Client: The target is RNA 2',3'-cyclic phosphodiesterase from Thermus thermophilus: MRLFYAVFLPEEVRAALVEAQTKVRPFRGWKPVPPHQLHLTLLFLGERPEEELPDYLALGHRLARLEAPFRARLRGTGYFPNEGTPRVWFAKAEAEGFLRLAEGLRAGVEELLGEEAVRIPGWDKPFKPHITLARRKAPAPRVPPVLFGLEWPVEGFALVRSELKPKGPVYTVLEKFSLRGEHGREQAQGPGERPEGD

The starting nanobody is: EVQLVESGGGLVQPGGSLTLSCAASGSTLGIFFMAWYRQAPGKKRELVAGINSSGVTVYMDSVKGRFTISRDNAKNSVYLQMNSLRAEDTAVYYCAAYALGGEKRQYWGQGTLVTVSS

Folding the sequences together gives this model.
Amino acid sequence: MRLFYAVFLPEEVRAALVEAQTKVRPFRGWKPVPPHQLHLTLLFLGERPEEELPDYLALGHRLARLEAPFRARLRGTGYFPNEGTPRVWFAKAEAEGFLRLAEGLRAGVEELLGEEAVRIPGWDKPFKPHITLARRKAPAPRVPPVLFGLEWPVEGFALVRSELKPKGPVYTVLEKFSLRGEHGREQAQGPGERPEGD
Amino acid sequence: EVQLVESGGGLVQPGGSLTLSCAASGSTLGIFFMAWYRQAPGKKRELVAGINSSGVTVYMDSVKGRFTISRDNAKNSVYLQMNSLRAEDTAVYYCAAYALGGEKRQYWGQGTLVTVSS
Repeated sequence: MRLFYAVFLPEEVRAALVEAQTKVRPFRGWKPVPPHQLHLTLLFLGERPEEELPDYLALGHRLARLEAPFRARLRGTGYFPNEGTPRVWFAKAEAEGFLRLAEGLRAGVEELLGEEAVRIPGWDKPFKPHITLARRKAPAPRVPPVLFGLEWPVEGFALVRSELKPKGPVYTVLEKFSLRGEHGREQAQGPGERPEGD
Repeated sequence: EVQLVESGGGLVQPGGSLTLSCAASGSTLGIFFMAWYRQAPGKKRELVAGINSSGVTVYMDSVKGRFTISRDNAKNSVYLQMNSLRAEDTAVYYCAAYALGGEKRQYWGQGTLVTVSS
């Protein structure tokens, strides 16, 4: 089964990203990510044996007990691999909590798999928290940059199964992990925070 | 503190059906995943089917379309409906539960034998 850990987005954030995606409409070479599939990948696991599933569930639950809800900020847009070779158009997202979750997940997977973990595609690449907006499928110009002024509460993450279908990937959320830890609670407090964002 | 009791194993002809049952008791509130595993002689124990607390199911490839895992939240029980049984399904079937908590992450039943033989 093809697995990854991800943060999904509240409606306000998703709506802002969907609005930004409208900028690809003039360019047939850019394929936008479906709105319900917009996400921030914390860790890609690749193709894994199904017998490993309960270990990934346990890892997710363990980390969720350690991390408190935290605030994240959308930044501007960018490209992978770079602006000279624009294959993926993305929104940058920032939070120390993303870095802590990604490192915790990575460390837990290395405990489970040992040296086999390095065989996971992209394992050695630095973690750059981002939300893919569109992928280039044919020649197209760069999309005009977008700046976001949004912050949102990150209250959880998920383990997701990806299935490749002719029309593109289909995502199934296998488990949701609600952040319930003590880490970062004082850092998450600030003027004007929503009461529900705890 | 979680106890798991399996039932429903036995001898069946190829193409036959069985239903395995597993009842969980004790400190069951933290259970986030329940599963059936099987182990044939000389082989590693393998996940057959699993179900999480929200009803998401997973199956090993060789049992997809033949086996169905289900749960009864009121009884803290999971069931494995096994249809179109084959000789290679012969194994001891174990119920497992995975729970939140620091000390013990997983609990196992004693197993129930399923023999598929003509």

Consultant: Every structure and binding verdict here comes from prediction, not measurement.

Client: Binder Phe33 rests on target Pro54 and Leu57, while binder Ala99 and Gln106 make no lasting contact. Does Phe33Tyr + Ala99Val + Gln106Glu reduce binding?

Consultant: Yes, predicted binding probably falls, so the start remains the reference. Tyr33 adds target Leu53, but binder Tyr59 and Lys64 lose their hydrogen bond and salt bridge to target Glu50. No single mutation can be blamed.

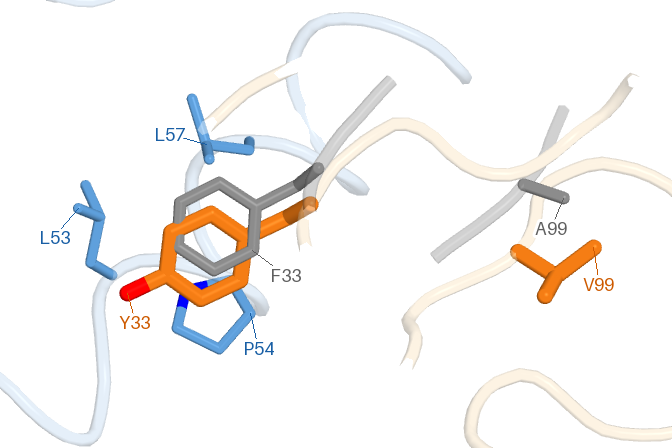
Phe33Tyr and Ala99Val with target Leu53, Pro54 and Leu57; old side chains are gray, new ones orange and target residues blue. These views use one predicted model apiece and draw its polar contacts as dashes; a bond that most other predictions lack is treated as absent in the text.

Client: Binder Asn52 hydrogen-bonds to target Glu175 and the Leu174 backbone. Where does Phe33Tyr + Asn52Thr + Gln106Leu stand?

Consultant: Ahead in the predictions, making it the new reference. Tyr33 again reaches target Leu53, Thr52 only grazes target Leu57 and Leu174, and Leu106 has no partner. Wider aromatic packing may help, though Tyr33 also appears in the previous variant.

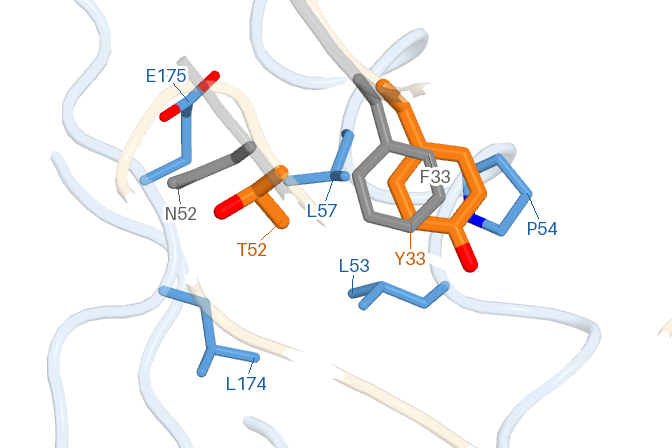
Phe33Tyr and Asn52Thr with target Leu53, Leu57, Leu174 and Glu175.

Client: Tyr33 covers target Leu53, Pro54 and Leu57, binder Ser53 brushes target Glu175, and binder Arg105 sits near target Arg62. What affinity change is expected for Tyr33Arg + Ser53Asn + Arg105Gln?

Consultant: A large decrease, with no reliable placement of the binder. Putting charged arginine against a nonpolar helix face is a plausible cause, though not isolated.

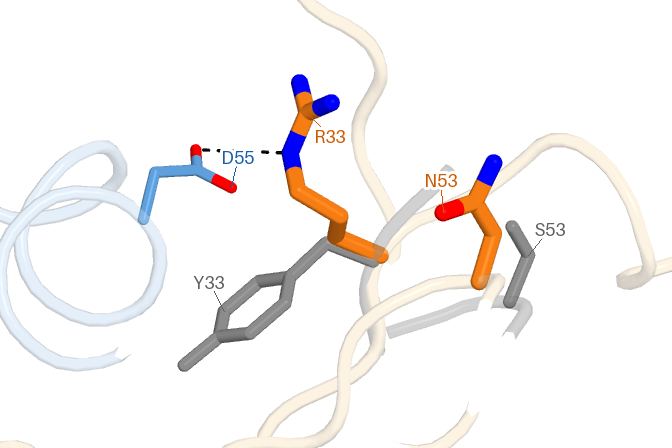
Tyr33Arg and Ser53Asn with target Asp55, the old binder overlaid on the new pose.

Client: Binder Val58 touches target Met1 and Leu53, while Gly102 in CDR3 has no stable contact. Would Val58Ile + Gly102Arg compromise the hold?

Consultant: Unlikely; the modelled hold tightens, and both carry forward. The longer Ile58 also reaches target Glu50, and binder Lys104 gains a salt bridge to target Asp55. Arg102 finds no partner, so any contribution from it is presumably indirect.

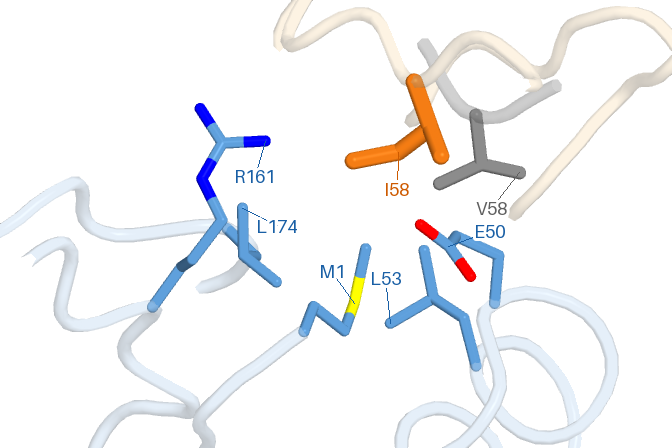
Val58Ile with target Met1, Glu50 and Leu53.

Client: Tyr33 lies on the helix, Lys104 has that bridge, and binder Tyr59 is now unengaged. In what direction would Tyr33Trp + Tyr59Asn + Lys104Asn move binding?

Consultant: Downward, by prediction. Trp33 covers the same three residues, Asn59 skims target Glu50, and Asn104 keeps target Ala58 but loses the bridge. That loss, or the bulkier ring, may outweigh a new hydrogen bond from binder Tyr98 to target Asp55.

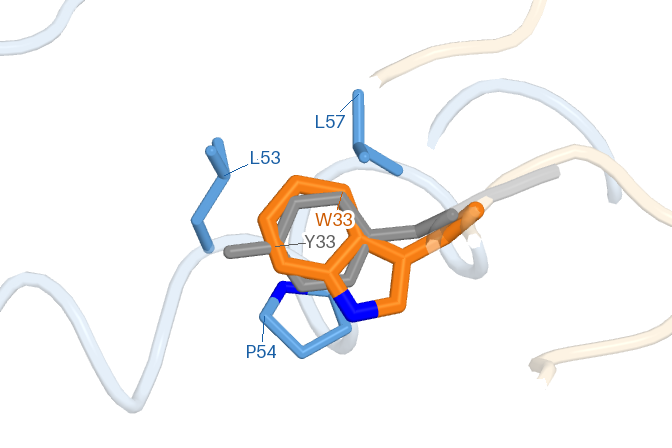
Tyr33Trp with target Leu53, Pro54 and Leu57.

Client: Val56 in CDR2 leans on Leu174 in a target strand. Does Val56Ala reduce binding?

Consultant: No, computed binding increases, and this becomes the reference. Ala56 still touches that leucine, binder Thr52 now settles against target Leu57 and Leu174, and binder Ser54 gains a backbone hydrogen bond to target Glu175. A smaller side chain seems to let the loop sit closer.

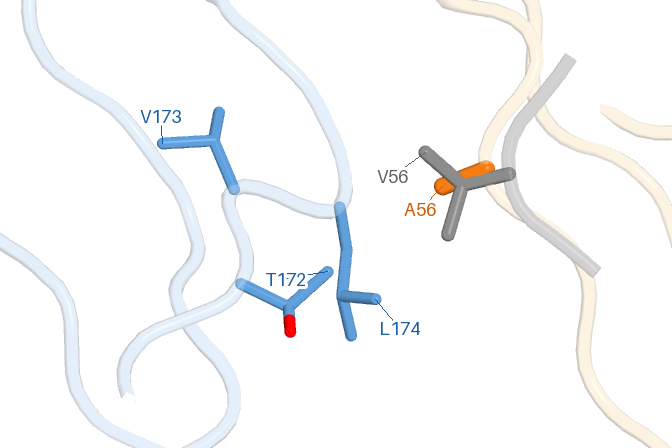
Val56Ala with target Thr172, Val173 and Leu174.

Client: Binder Phe32 spans target Pro54, Leu57, Ala58 and His61, while binder Ser53 and Lys104 bond to target Glu175 and Asp55. Where does Phe32Ser + Ser53Tyr + Lys104Tyr stand?

Consultant: Far behind the reference, with no dependable complex predicted. Serine cannot replace the ring's broad nonpolar surface, and two polar partners change too, so the damage may be shared.

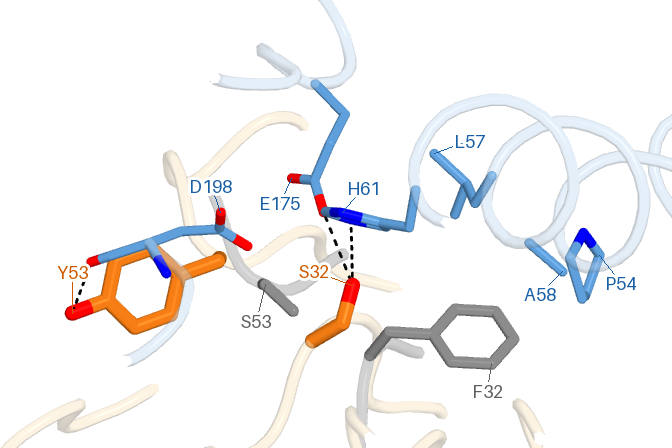
Phe32Ser and Ser53Tyr with target Pro54, Leu57, His61 and Glu175.

Client: Binder Thr52 fits against target Leu57 and Leu174, hydrogen-bonding to the latter's backbone. What affinity change is expected for Thr52Tyr?

Consultant: A steep decrease; this mutation alone leaves no convincing binding arrangement. The space between helix and strand is probably too tight for a ring, and tyrosine's distant hydroxyl is unlikely to replace threonine's.

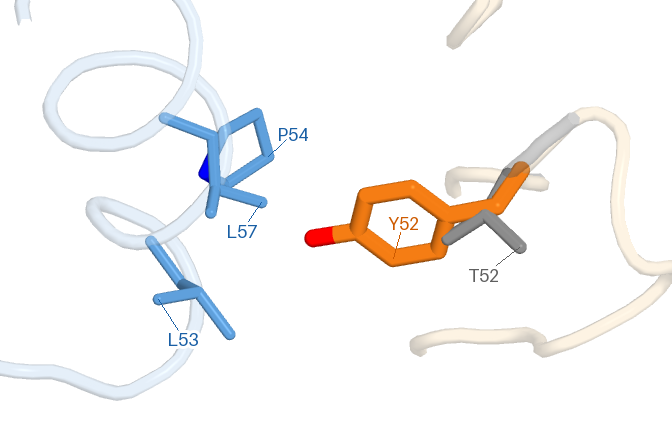
Thr52Tyr with target Leu53, Pro54 and Leu57, the old binder overlaid on the new pose.

Client: Phe32 lies along the target helix, and binder Arg102 remains unpaired. Would Phe32Ile + Arg102Glu compromise the hold?

Consultant: Yes, the predicted hold weakens. Ile32 keeps target Leu57, Ala58 and His61 but misses Pro54, and binder Leu47 and Ile58 lose some packing. A branched chain may cover the helix less well than a ring, although the charge reversal could matter even with Glu102 unpaired.

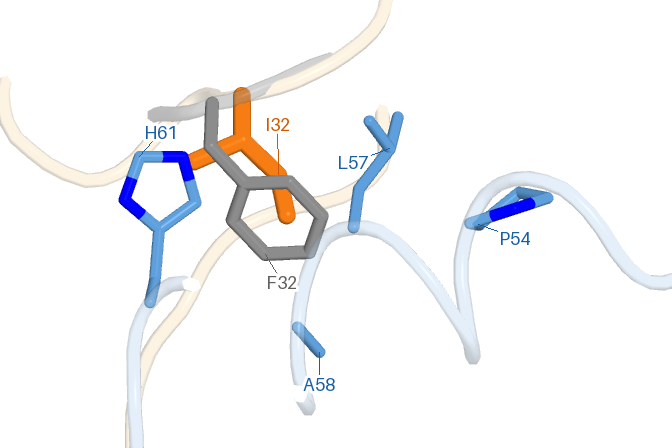
Phe32Ile with target Pro54, Leu57, Ala58 and His61.

Client: Binder Ala56 touches target Leu174, and Lys104 pairs with target Asp55. Which way would Ala56Val + Lys104Met move binding?

Consultant: Sharply downward in the model. Val56 still meets that leucine, Met104 keeps target Ala58 without the bridge, and Tyr33 slips off target Leu53. Valine already ranks below alanine here, and removing the charge probably adds to the cost.

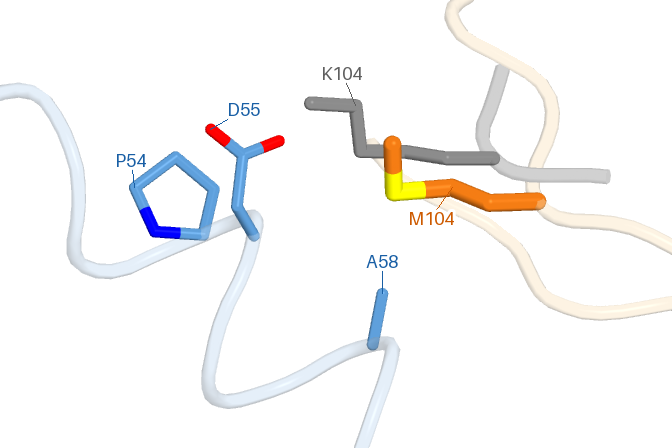
Lys104Met with target Pro54, Asp55 and Ala58.

Client: Binder Thr52, Ser54 and Lys104 bond to target Leu174, Glu175 and Asp55, respectively. Does Thr52Leu + Ser54Lys + Lys104Ser reduce binding?

Consultant: Yes, predicted binding drops greatly, and the binder finds no trustworthy position. Leu52 may crowd the site, as tyrosine seems to, but the other mutations also remove interacting side chains.

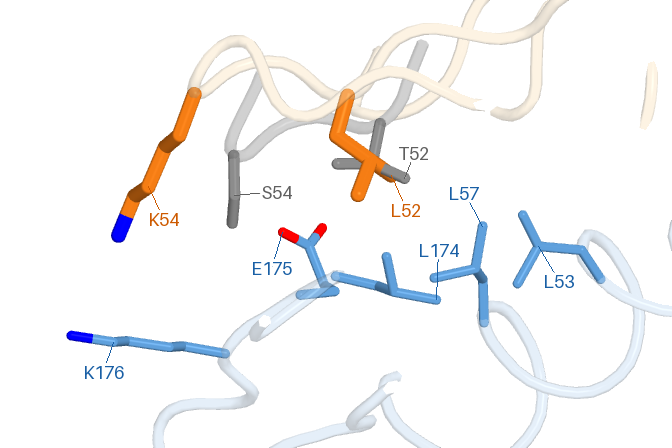
Thr52Leu and Ser54Lys with target Leu57, Leu174, Glu175 and Lys176.

Client: In CDR3, Leu100 lies against target His61 and Arg65, and its backbone and Gly101's both bond to that arginine. Phe32 covers the helix nearby. Where does Phe32Asn + Leu100Glu + Gly101Trp stand?

Consultant: Far behind, as modelled. Trp101 finds a broad patch including target Leu59, Arg62 and Leu112, but Asn32 and Glu100 make only glancing contact, and Ile58 leaves target Glu50 and Leu53. The new patch apparently cannot repay the disturbed central packing.

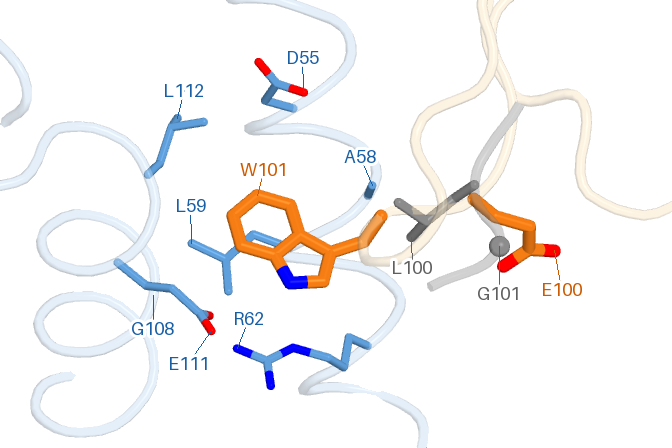
Gly101Trp and Leu100Glu with target Leu59, Arg62 and Leu112, the old binder overlaid on the new pose.

Client: What affinity change is expected for Leu100Glu alone, replacing that leucine on target His61 and Arg65?

Consultant: None to speak of, so Leu100 stays. Glu100 keeps target His61 and forms salt bridges with target Arg65 and Arg180, perhaps just offsetting the lost packing and backbone bond. This points to the other mutations, or the combination, for the preceding drop.

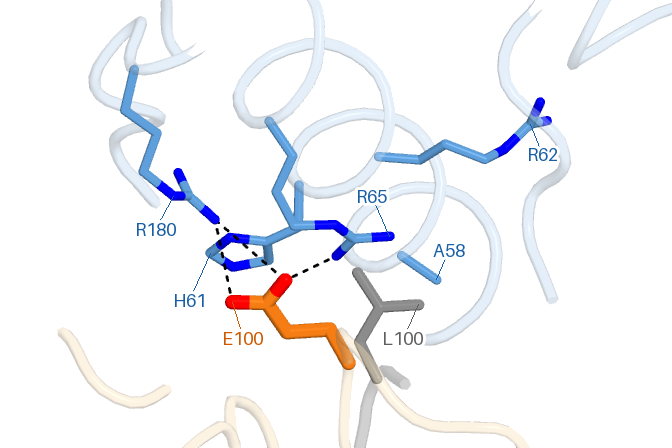
Leu100Glu with target His61, Arg65 and Arg180.

Client: Binder Ser54 hydrogen-bonds to target Glu175 and Gly101 to target Arg65, while binder Leu106 is free. In what direction would Ser54Ile + Gly101Leu + Leu106Gln move binding?

Consultant: Upward in the predictions, giving a new reference. Ile54 stretches across target Val173, Leu174 and Glu175, while Leu101 and Gln106 make no persistent contact. Nonpolar coverage of the strand may be worth more than hydrogen bonds that compete with water, though Ile54's share is not isolated.

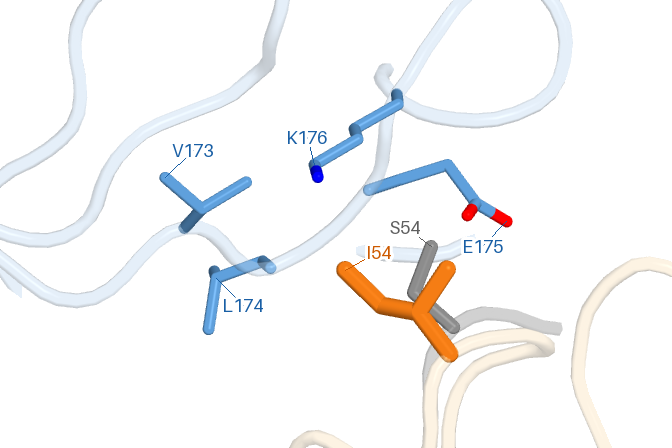
Ser54Ile with target Val173, Leu174 and Glu175.

Client: Binder Ile58 meets target Glu50 and Leu53, while binder Leu29 and Arg105 are unengaged. Would Leu29Phe + Ile58Val + Arg105Trp compromise the hold?

Consultant: Unlikely; the computed hold is about the same, and the reference stands. Val58 touches target Met1 and Leu53, Trp105 reaches target Pro54, Asp55 and Ala58, and Phe29 stays clear. The contacts do not explain why the added packing brings no gain.

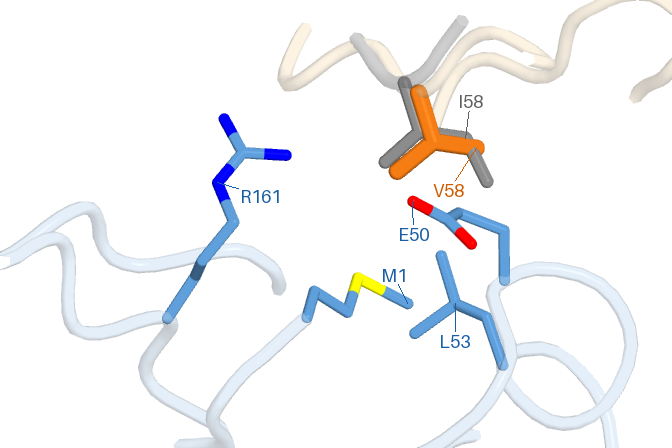
Ile58Val with target Met1, Glu50 and Leu53.

Client: Binder Ser53 bonds to target Glu175, Ile54 covers the strand, and Ile58 sits on target Glu50 and Leu53. Does Ser53Lys + Ile54Phe + Ile58Asp reduce binding?

Consultant: Yes, by a large predicted margin. Lys53 and Phe54 make backbone bonds to target Glu175. Asp58 pairs with target Arg161 but lies near negative Glu50, and binder Leu47 loses target Glu50 and Glu51. Repulsion and lost nonpolar packing are likely contributors.

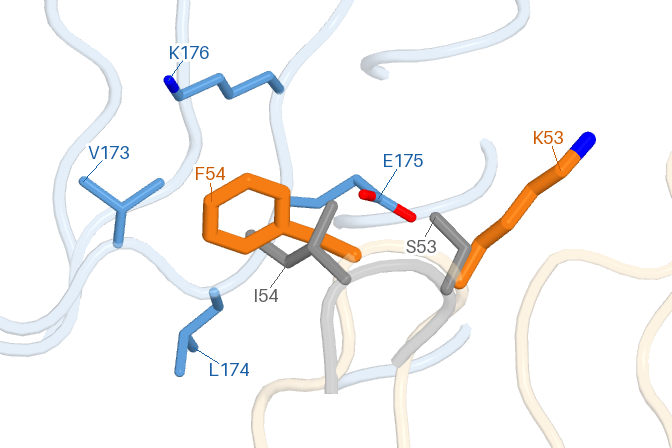
Ile54Phe and Ser53Lys with target Val173, Leu174, Glu175 and Lys176.

Client: Binder Ala56 touches only target Leu174. Where does Ala56Phe stand?

Consultant: Far behind in predicted binding. The ring adds target Met1, Leu53, Arg161 and Thr172, but Thr52 loses its packing against target Leu174, and binder Thr57 its backbone bond to target Arg161. Bulk probably props the loop away, consistent with alanine also beating valine.

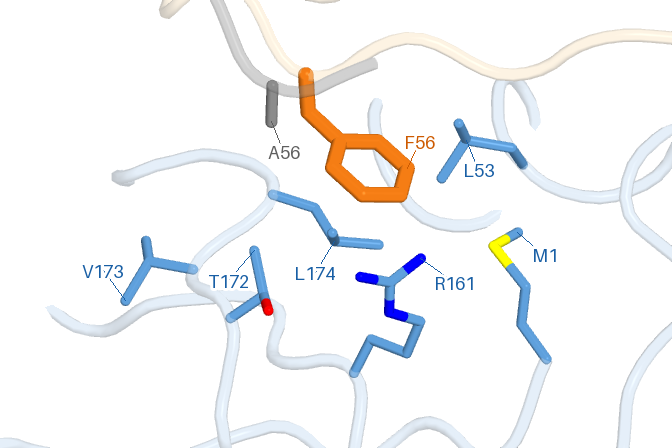
Ala56Phe with target Met1, Leu53, Arg161 and Leu174.

Client: Phe32 covers target Leu57, Ala58 and His61, Thr52 bonds to target Leu174, and Tyr59 grazes target Glu50. What affinity change is expected for Phe32Glu + Thr52Val + Tyr59Asn?

Consultant: A large decrease. Glu32 scarcely reaches target His61, Val52 keeps only target Leu57, and Asn59 has no partner. Ile54 also loses much of its strand contact. Removing both the ring and threonine's hydroxyl plausibly loosens helix and strand contacts together.

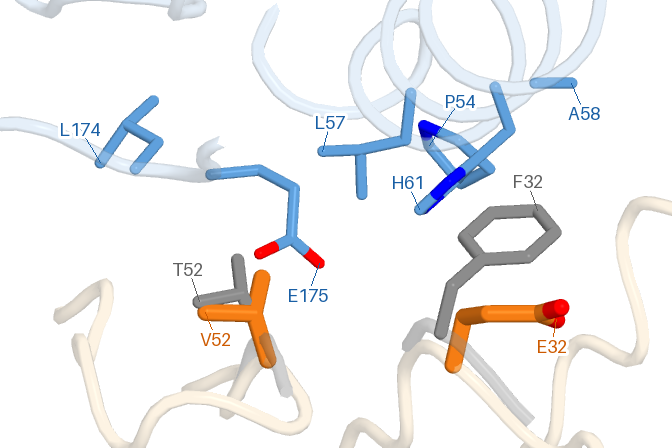
Phe32Glu and Thr52Val with target Leu57, His61 and Leu174.

Client: Ile58 still meets target Glu50 and Leu53, and binder Arg102 and Arg105 lack stable partners. Which way would Ile58Val + Arg102Gly + Arg105Tyr move binding?

Consultant: Predicted binding stays about level, leaving the reference unchanged. Val58 trades target Glu50 for Met1, and Tyr105 hydrogen-bonds to target Asp55 and the Pro54 backbone, while Leu100 releases target Arg65. Gains and losses may cancel.

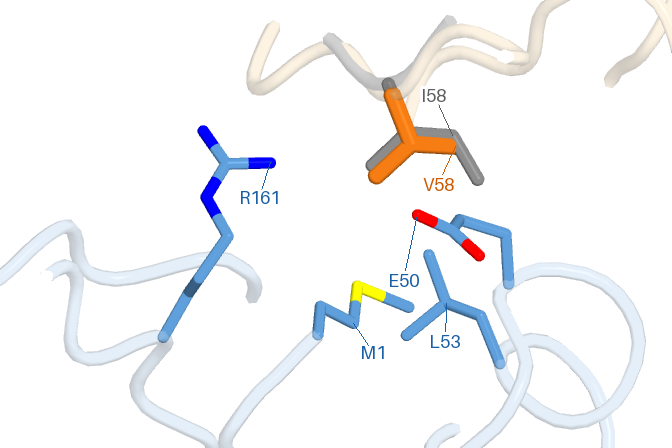
Ile58Val with target Met1, Glu50, Leu53 and Arg161.

Client: Which design ranks best overall?

Consultant: The one carrying Phe33Tyr + Asn52Thr + Ser54Ile + Val56Ala + Val58Ile + Gly101Leu + Gly102Arg, with a confident interface and predicted binding far above the start: EVQLVESGGGLVQPGGSLTLSCAASGSTLGIFYMAWYRQAPGKKRELVAGITSIGATIYMDSVKGRFTISRDNAKNSVYLQMNSLRAEDTAVYYCAAYALLREKRQYWGQGTLVTVSS

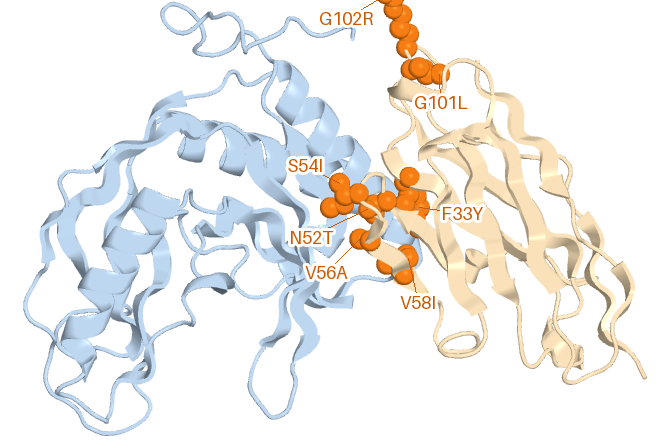
The final complex, target pale blue and binder pale orange, with side chains that differ from the start as orange spheres.

Client: What does this target want from a binder?

Consultant: The predictions favor aromatic Phe32 and Tyr33 in CDR1 on the target helix from Leu53 to His61, supported by binder Leu47, Tyr98 and a nonpolar Ile or Val at 58. Against the target strand around Leu174, they favor a close-fitting CDR2: small, hydrogen-bonding Thr52 and Ser53, nonpolar Ile54 and tiny Ala56. Binder position 100 accepts leucine or glutamate. Lys104 seems worth keeping, although it only changes alongside other mutations.

The clearest thing to avoid is bulk at binder positions 52 and 56. Variants with polar replacements at 32, arginine at 33 or aspartate at 58 also rank poorly, and extra contacts from a large ring tend not to pay when existing ones are displaced.